# Mutating a nanobody against ribosomal protein uL30

Target sequence: MSKLKITYRKSAIGYSHDQKATIRSLGLRRLNSVVVHDDTPTIRGMIFKVRHLVSVEELPDRDAPADHPGDDMKR

Starting nanobody: EVQLVESGGGLVQPGRSLTLSCAASGFTVSSNIMGWYRQAPGKQRELVAAIDGGSTDYADSVKGRFTISRDNAKNSIYLQMNSLRPEDTALYYCAALLRSNFKDYWGQGTQVTVSS

Predicted starting complex, target first:
């Protein structure tokens, strides 16, 4: 499952109530706090609404469950 | 009652420095997002600097020249403005976004005018 790492970079002071509510709904309460969400159209739409306030890093799918038992540390 | 009271504005020549102060009451500055914003005539209000805990943020136009700081004992924030330019001329507002209700609170503003 792909994830998005979202960091609260710029304060929502002076922005619309909708943008403030979006920051709160993403779970971003402090500057430079970080949250991780599933990469969904809903989450991407929220990020776009506040794109000037946050930074986003797409987390690689490599943390998806591996089906390769050859990575077993017993090797 | 939440109050924000700015002071320290004035008329200064380009290249000079000013320090703005904002005294807060009704909440604790260390527990909330605080910031300095400015509005020049005919322009939109813009972020200058914000502070939240140990984190700071600055507008690109002021990086390296302005420094936001906080004095928890005096429940106040400050803006040190160095190397002032005519484009820094604006009404400067202290602002807070309170974590408890997620609402903005604003001071009445202090005028900074940079002119030769």
């Amino acid at each position: 499952m792909s994830k998005l790492k979202i960091t609260y970079r710029k304060s929502a002071i002076g922005y619309s109530h909708d943008q403030k509510a979006t920051i709160r709904s993403l779970g971003l309460r402090r500057l430079n706090s970080v949250v991780v969400h599933d990469d969904t159209p809903t989450i991407r739409g929220m990020i776009f609404k506040v794109r000037h306030l946050v930074s986003v890093e797409e987390l690689p799918d490599r943390d998806a469950p591996a089906d390769h038992p050859g990575d077993d540390m017993k090797r | 009652e939440v109050q924000l009271v700015e002071s320290g504005g004035g008329l200064v020549q380009p290249g000079r420095s000013l320090t703005l102060s904002c005294a807060a009451s009704g909440f604790t500055v260390s527990s909330n997002i605080m910031g300095w914003y400015r509005q020049a005539p005919g322009k939109q209000r813009e972020l200058v600097a914000a502070i939240d805990g140990g984190s700071t943020d600055y507008a690109d136009s002021v990086k390296g020249r302005f420094t936001i700081s906080r004095d928890n004992a005096k429940n106040s924030i400050y803006l040190q403005m160095n190397s002032l330019r005519p484009e820094d001329t604006a009404l400067y507002y202290c602002a807070a976004l309170l974590r408890s209700n997620f609402k903005d609170y604003w001071g009445q503003g202090t005028q900074v005018t940079v002119s030769s």

The target is large ribosomal subunit protein uL30 from Roseiflexus castenholzii. The site comprises its loops at R9 to Y15 and L28 to L31, its strand residues Y8 and N32, and its helix residues K20 and R24.

Each chain is numbered sequentially, without an antibody numbering scheme, and residues belong to the nanobody unless assigned to the target. All structures, and all verdicts on whether a mutation helps, harms or preserves binding, come from computation rather than measurement.

## CDR3 and the target helix

The starting nanobody serves as the current lead, and its A95 rests against target I13. What does A95->Y do?

Result: The mutation is predicted to destabilize the complex severely. No reliable pose emerges, so the contacts offer no explanation, though a ring may simply not fit where a methyl group sat.

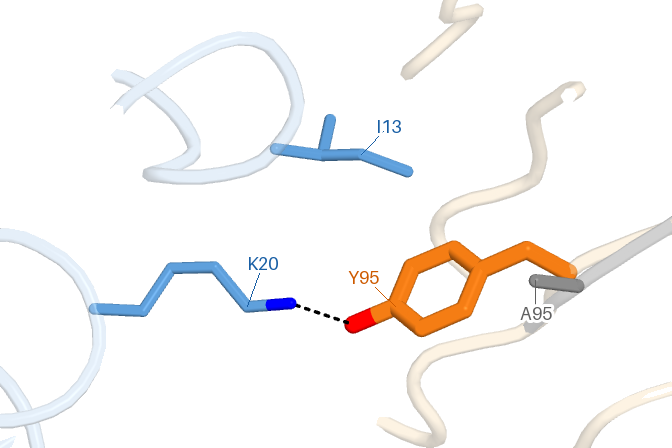
A95->Y near target I13 and K20, with the lead overlaid on the mutant's pose (old side chain gray, new one orange, target residues blue). Here and below, any dashes link polar atoms that lie close in one sampled model; only those that persist from model to model count as bonds in the text.

F102 lies against target K20, I23 and R24. What happens when F102->Y adds a hydroxyl?

Result: A slight stabilization is predicted, and this mutant becomes the current lead. Y102 touches only target R24. Elsewhere, S55 gains a hydrogen bond to the backbone of target L31, while R99 loses its packing against target R30. A more polar ring may suit this charged helix.

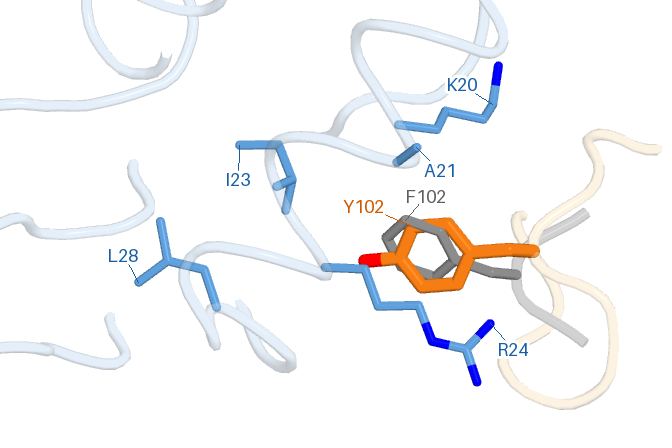
F102->Y beside target K20, I23 and R24.

D104 touches target I13, hydrogen-bonds to the backbone of target G14 and forms a salt bridge with target K20. How does D104->V fare?

Result: Valine is predicted to destabilize the complex greatly and is discarded. Its model is too uncertain to read, but a hydrocarbon side chain can make neither polar interaction, which probably matters.

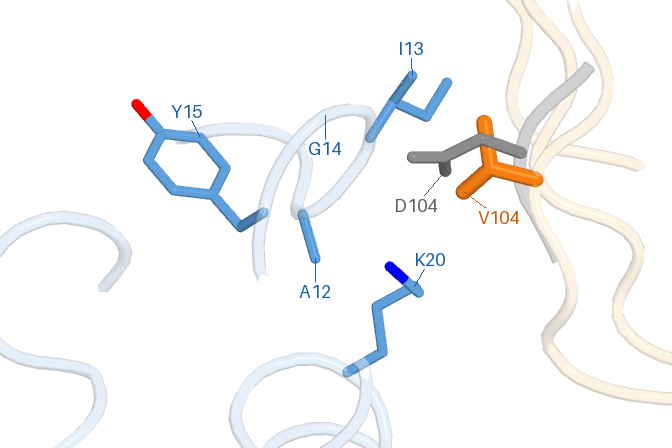
D104->V with target I13, G14 and K20.

## CDR2 and CDR3 along the target's R9 to Y15 loop

In CDR2, A50 only grazes target S11 and L31. What follows from A50->E?

Result: This mutation is predicted to stabilize the complex, and E50 joins Y102 in the current lead. Glutamate hydrogen-bonds to both the side chain and backbone of target S11 and packs against target S11 and L31, as I33 now does too. Reaching these partners seems to outweigh the losses, which include the salt bridge from D57 to target K10.

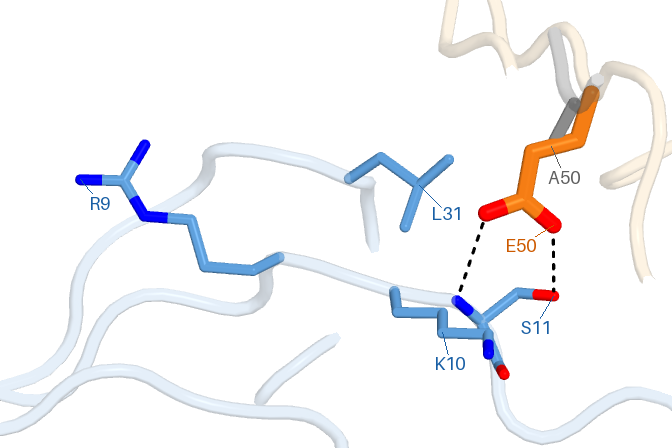
A50->E beside target S11 and L31.

D104 now packs against target I13 and K20 while keeping its hydrogen bond and salt bridge. What is the effect of D104->W?

Result: The prediction is a far less stable complex, so aspartate stays. The mutant cannot be placed with confidence. An indole offers more surface but no negative charge, and presumably cannot replace the polar links.

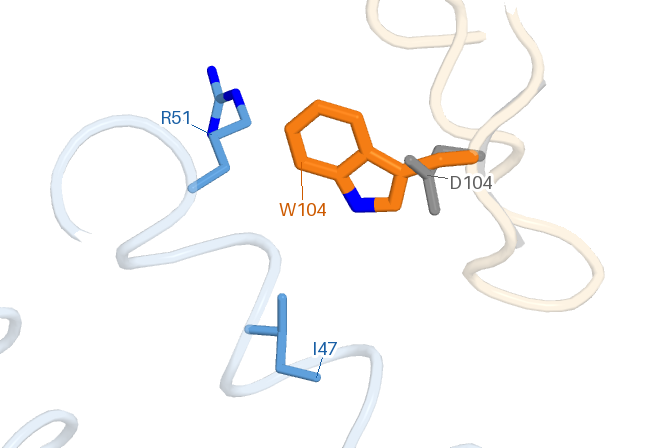
D104->W near target I47 and R51, with the lead overlaid on the mutant's pose.

L97 in CDR3 sits against target I13 and K20. How does the complex respond to L97->W?

Result: Strong destabilization is predicted, and leucine is kept. Tryptophan touches target A12, I13 and K20, and S55 and R99 gain packing, while E50 loses contact with target L31. These contacts do not explain so large a penalty; the bulky ring may strain the fit.

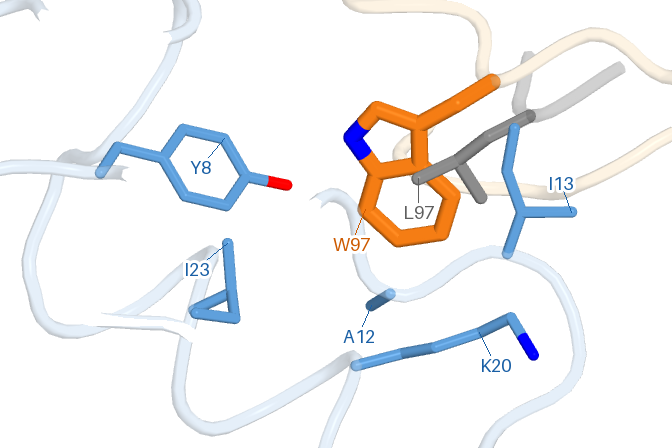
L97->W among target A12, I13 and K20.

## CDR3 opposite target K20 and R24

Y102 leans on target R24. What does a negative charge, through Y102->E, do here?

Result: Predicted stability is about the same, and the current lead stands. E102 packs against target R24 and forms a salt bridge with it. The cost of stripping water from both charges may cancel their attraction.

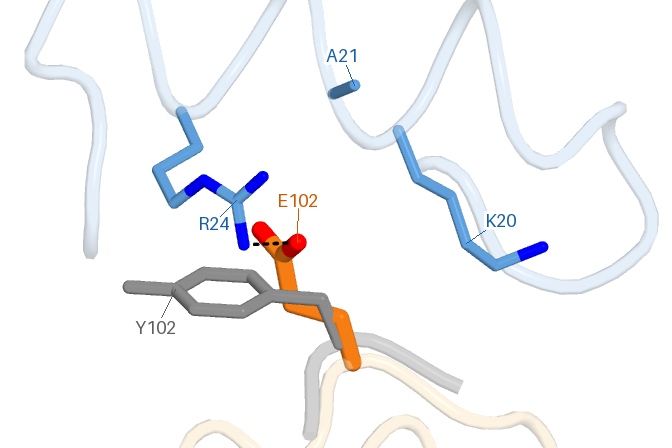
Y102->E with target K20, A21 and R24.

What if the same contact with target R24 is handed to a neutral amide by Y102->Q?

Result: The mutation is predicted to leave stability essentially unchanged, so tyrosine remains. Q102 still lies against target R24. Since tyrosine, glutamate and glutamine perform alike, neither a ring nor a charge appears necessary.

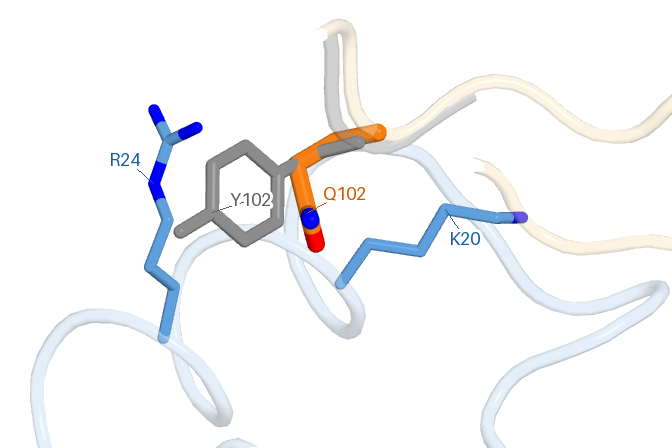
Y102->Q with target K20 and R24.

The carboxylate of D104 links the target's G14 backbone and K20 side chain. How does an amide serve there, in D104->Q?

Result: It is predicted to destabilize the complex sharply and is not adopted. No dependable pose is found. Glutamine can hydrogen-bond but is longer and uncharged, suggesting that polarity alone is insufficient.

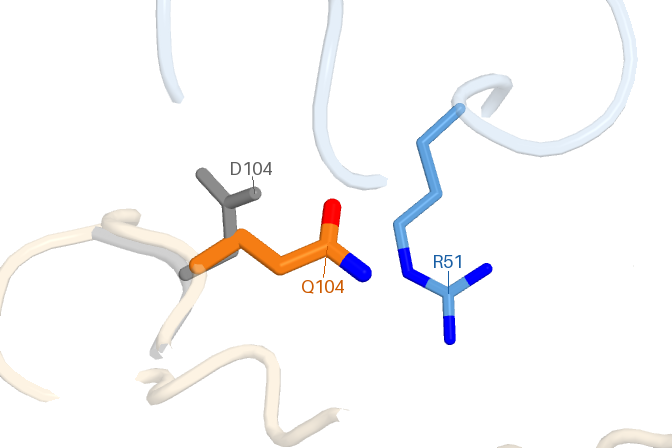
D104->Q near target R51, with the lead overlaid on the mutant's pose.

D104 also touches the hydrophobic side chain of target I13. What comes of D104->F?

Result: A large loss of stability is predicted, leaving the current lead in place. The binding mode is uncertain, but any hydrophobic benefit seems unable to compensate for the missing carboxylate.

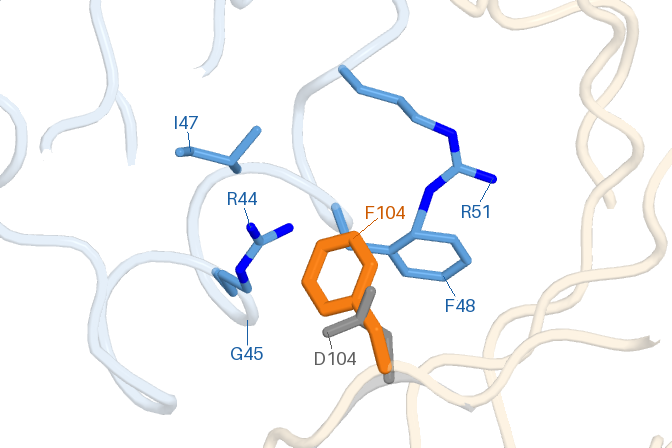
D104->F near target I47, F48 and R51, with the lead overlaid on the mutant's pose.

## The CDRs around target S11 and I13

In CDR1, I33 contacts target S11, I13 and L31. What happens when I33->A shortens it?

Result: The complex is predicted to be about as stable as before, and isoleucine is retained. Alanine only brushes target S11 and I13, while S55, L97 and R99 pick up packing. Either isoleucine contributes little or these gains offset its removal.

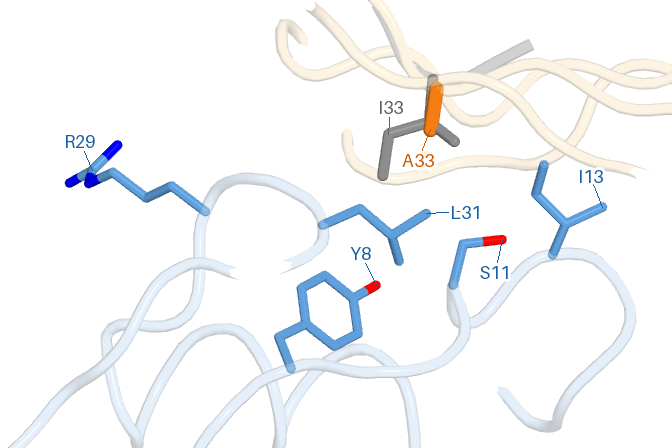
I33->A with target S11, I13 and L31.

D104 engages target I13, G14 and K20. What does removing its side chain with D104->G do?

Result: Glycine is predicted to destabilize the complex heavily and is dropped. It scarcely reaches target K20, although framework Y37 gains a hydrogen bond to the backbone of target G14 and D57 regains its salt bridge with target K10. Because glycine adds no bulk, crowding alone is unlikely to explain the losses at this position.

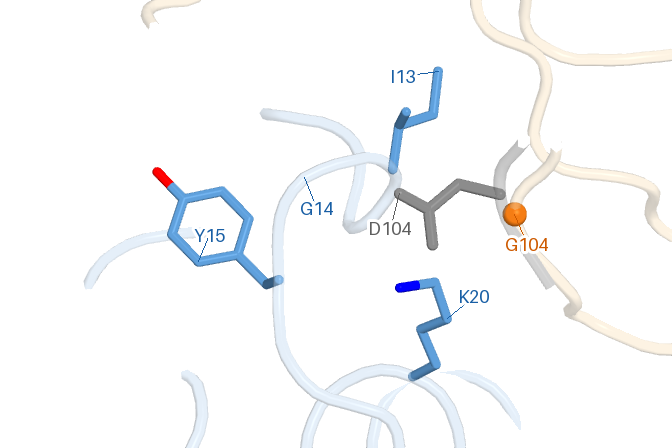
D104->G with target I13, G14 and K20.

E50 hydrogen-bonds to target S11 and touches target L31. How does E50->Y compare?

Result: Severe destabilization is predicted, so glutamate stays. There is no trustworthy pose to inspect, but a rigid ring may be too large for a space that accepts a flexible chain.

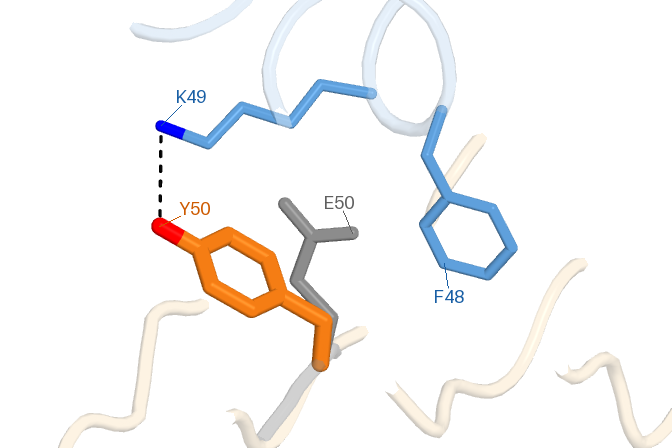
E50->Y near target F48 and K49, with the lead overlaid on the mutant's pose.

E50 meets target S11 with a charged group. What is the effect of its neutral counterpart, in E50->Q?

Result: Predicted stability holds roughly level, and the current lead keeps E50. Glutamine hydrogen-bonds to the backbones of target R9 and S11 and touches target L31, while Y37 gains a hydrogen bond to target S11. Length and hydrogen bonding appear to matter more than charge.

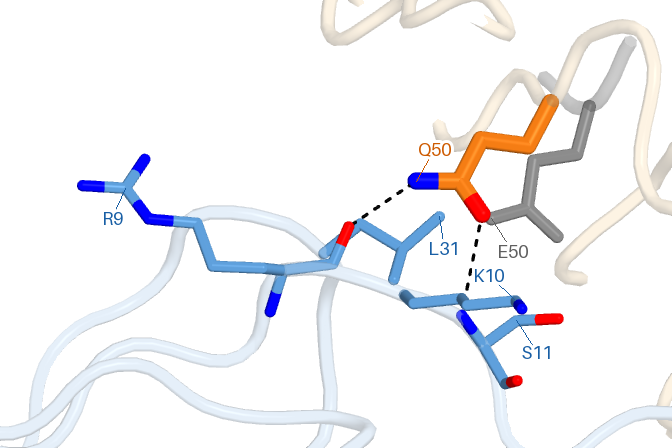
E50->Q with target R9, S11 and L31.

D104 pairs with target K20 beside target I13 and G14. What does reversing its charge with D104->K do?

Result: The mutation is predicted to destabilize the complex greatly and is set aside. No convincing pose results. Repulsion from target K20 may contribute, but what every replacement here shares is the loss of the carboxylate.

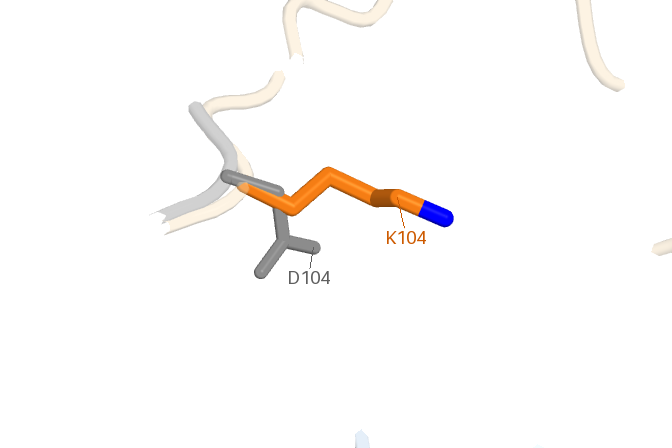
D104->K, with the lead overlaid on the mutant's pose and no target residue close enough to draw.

## CDR1 between the target loops

I33 touches target S11 and I13 in one loop and target L31 in the other. How does I33->Y fare?

Result: Tyrosine is predicted to stabilize the complex and enters the current lead. It keeps those contacts, adds packing against target Y8 and hydrogen-bonds to the backbone of target R29. L97 also regains contact with target A12. The ring probably fills the space between the loops while carrying its hydroxyl to a backbone partner.

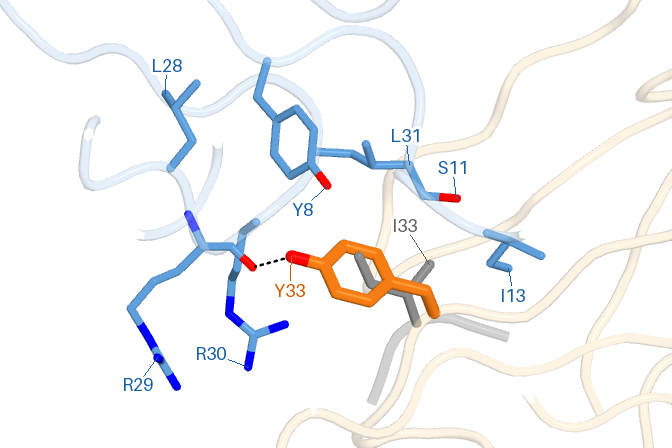
I33->Y among target Y8, S11, I13, R29 and L31.

Y33 now spans target Y8, S11, I13, R29 and L31. What follows from Y33->V?

Result: A less stable complex is predicted, so tyrosine is kept. Valine touches only target S11 and I13. S55 and R99 also lose their hydrogen bonds to the target backbone at L31 and R29, though Y102 gains one at target K20. Like alanine and isoleucine, valine lacks the reach and hydroxyl that seem to secure that loop.

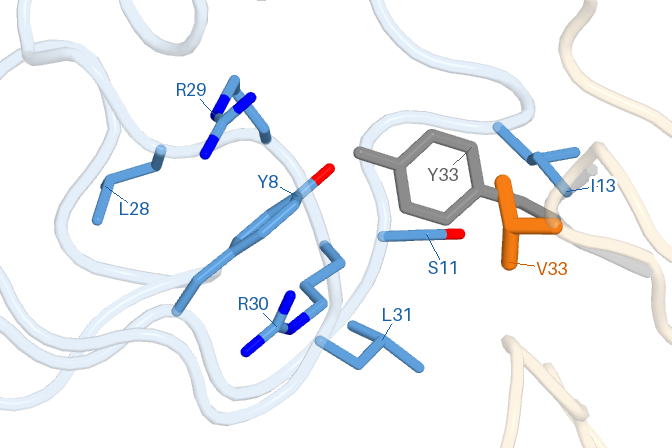
Y33->V among target Y8, S11, I13, R29 and L31.

## The whole interface

The best design carries I33->Y/A50->E/F102->Y and is predicted to form a far more stable complex than the starting nanobody, with a confidently modelled interface.

Final nanobody: EVQLVESGGGLVQPGRSLTLSCAASGFTVSSNYMGWYRQAPGKQRELVAEIDGGSTDYADSVKGRFTISRDNAKNSIYLQMNSLRPEDTALYYCAALLRSNYKDYWGQGTQVTVSS

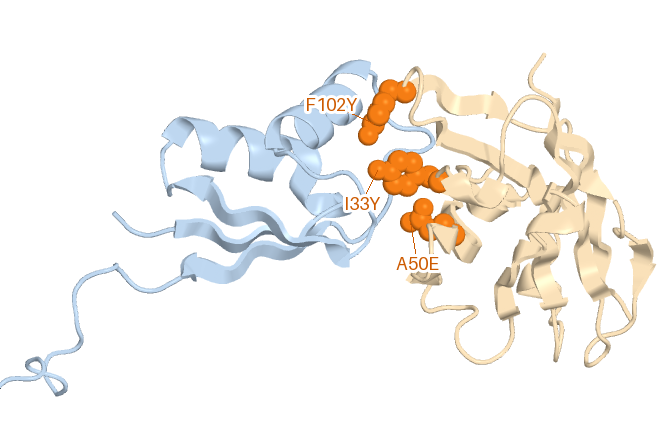
The final complex, with the target pale blue, the nanobody pale orange and the side chains that differ from the start as orange spheres.

The predictions favor a binder that surrounds target I13 and hydrogen-bonds to the backbone of both target loops. Y33, Y37, L97, D104 and W106 all pack against that isoleucine, while D52, S55 and R99 bond to the target between R29 and N32.

The clearest preference is for aspartate at 104, linking target G14 and K20. Position 33 does best with tyrosine, which bridges the loops, and position 50 with glutamate or glutamine, which reach target S11. Position 102 accepts varied polar side chains against target R24.

The models argue against replacing D104 and against large aromatic rings at 50, 95 and 97. Although the site is rich in lysine and arginine, negative charge shows no predicted advantage over a neutral amide at 50 or 102; among the positions tested, it appears decisive only at 104.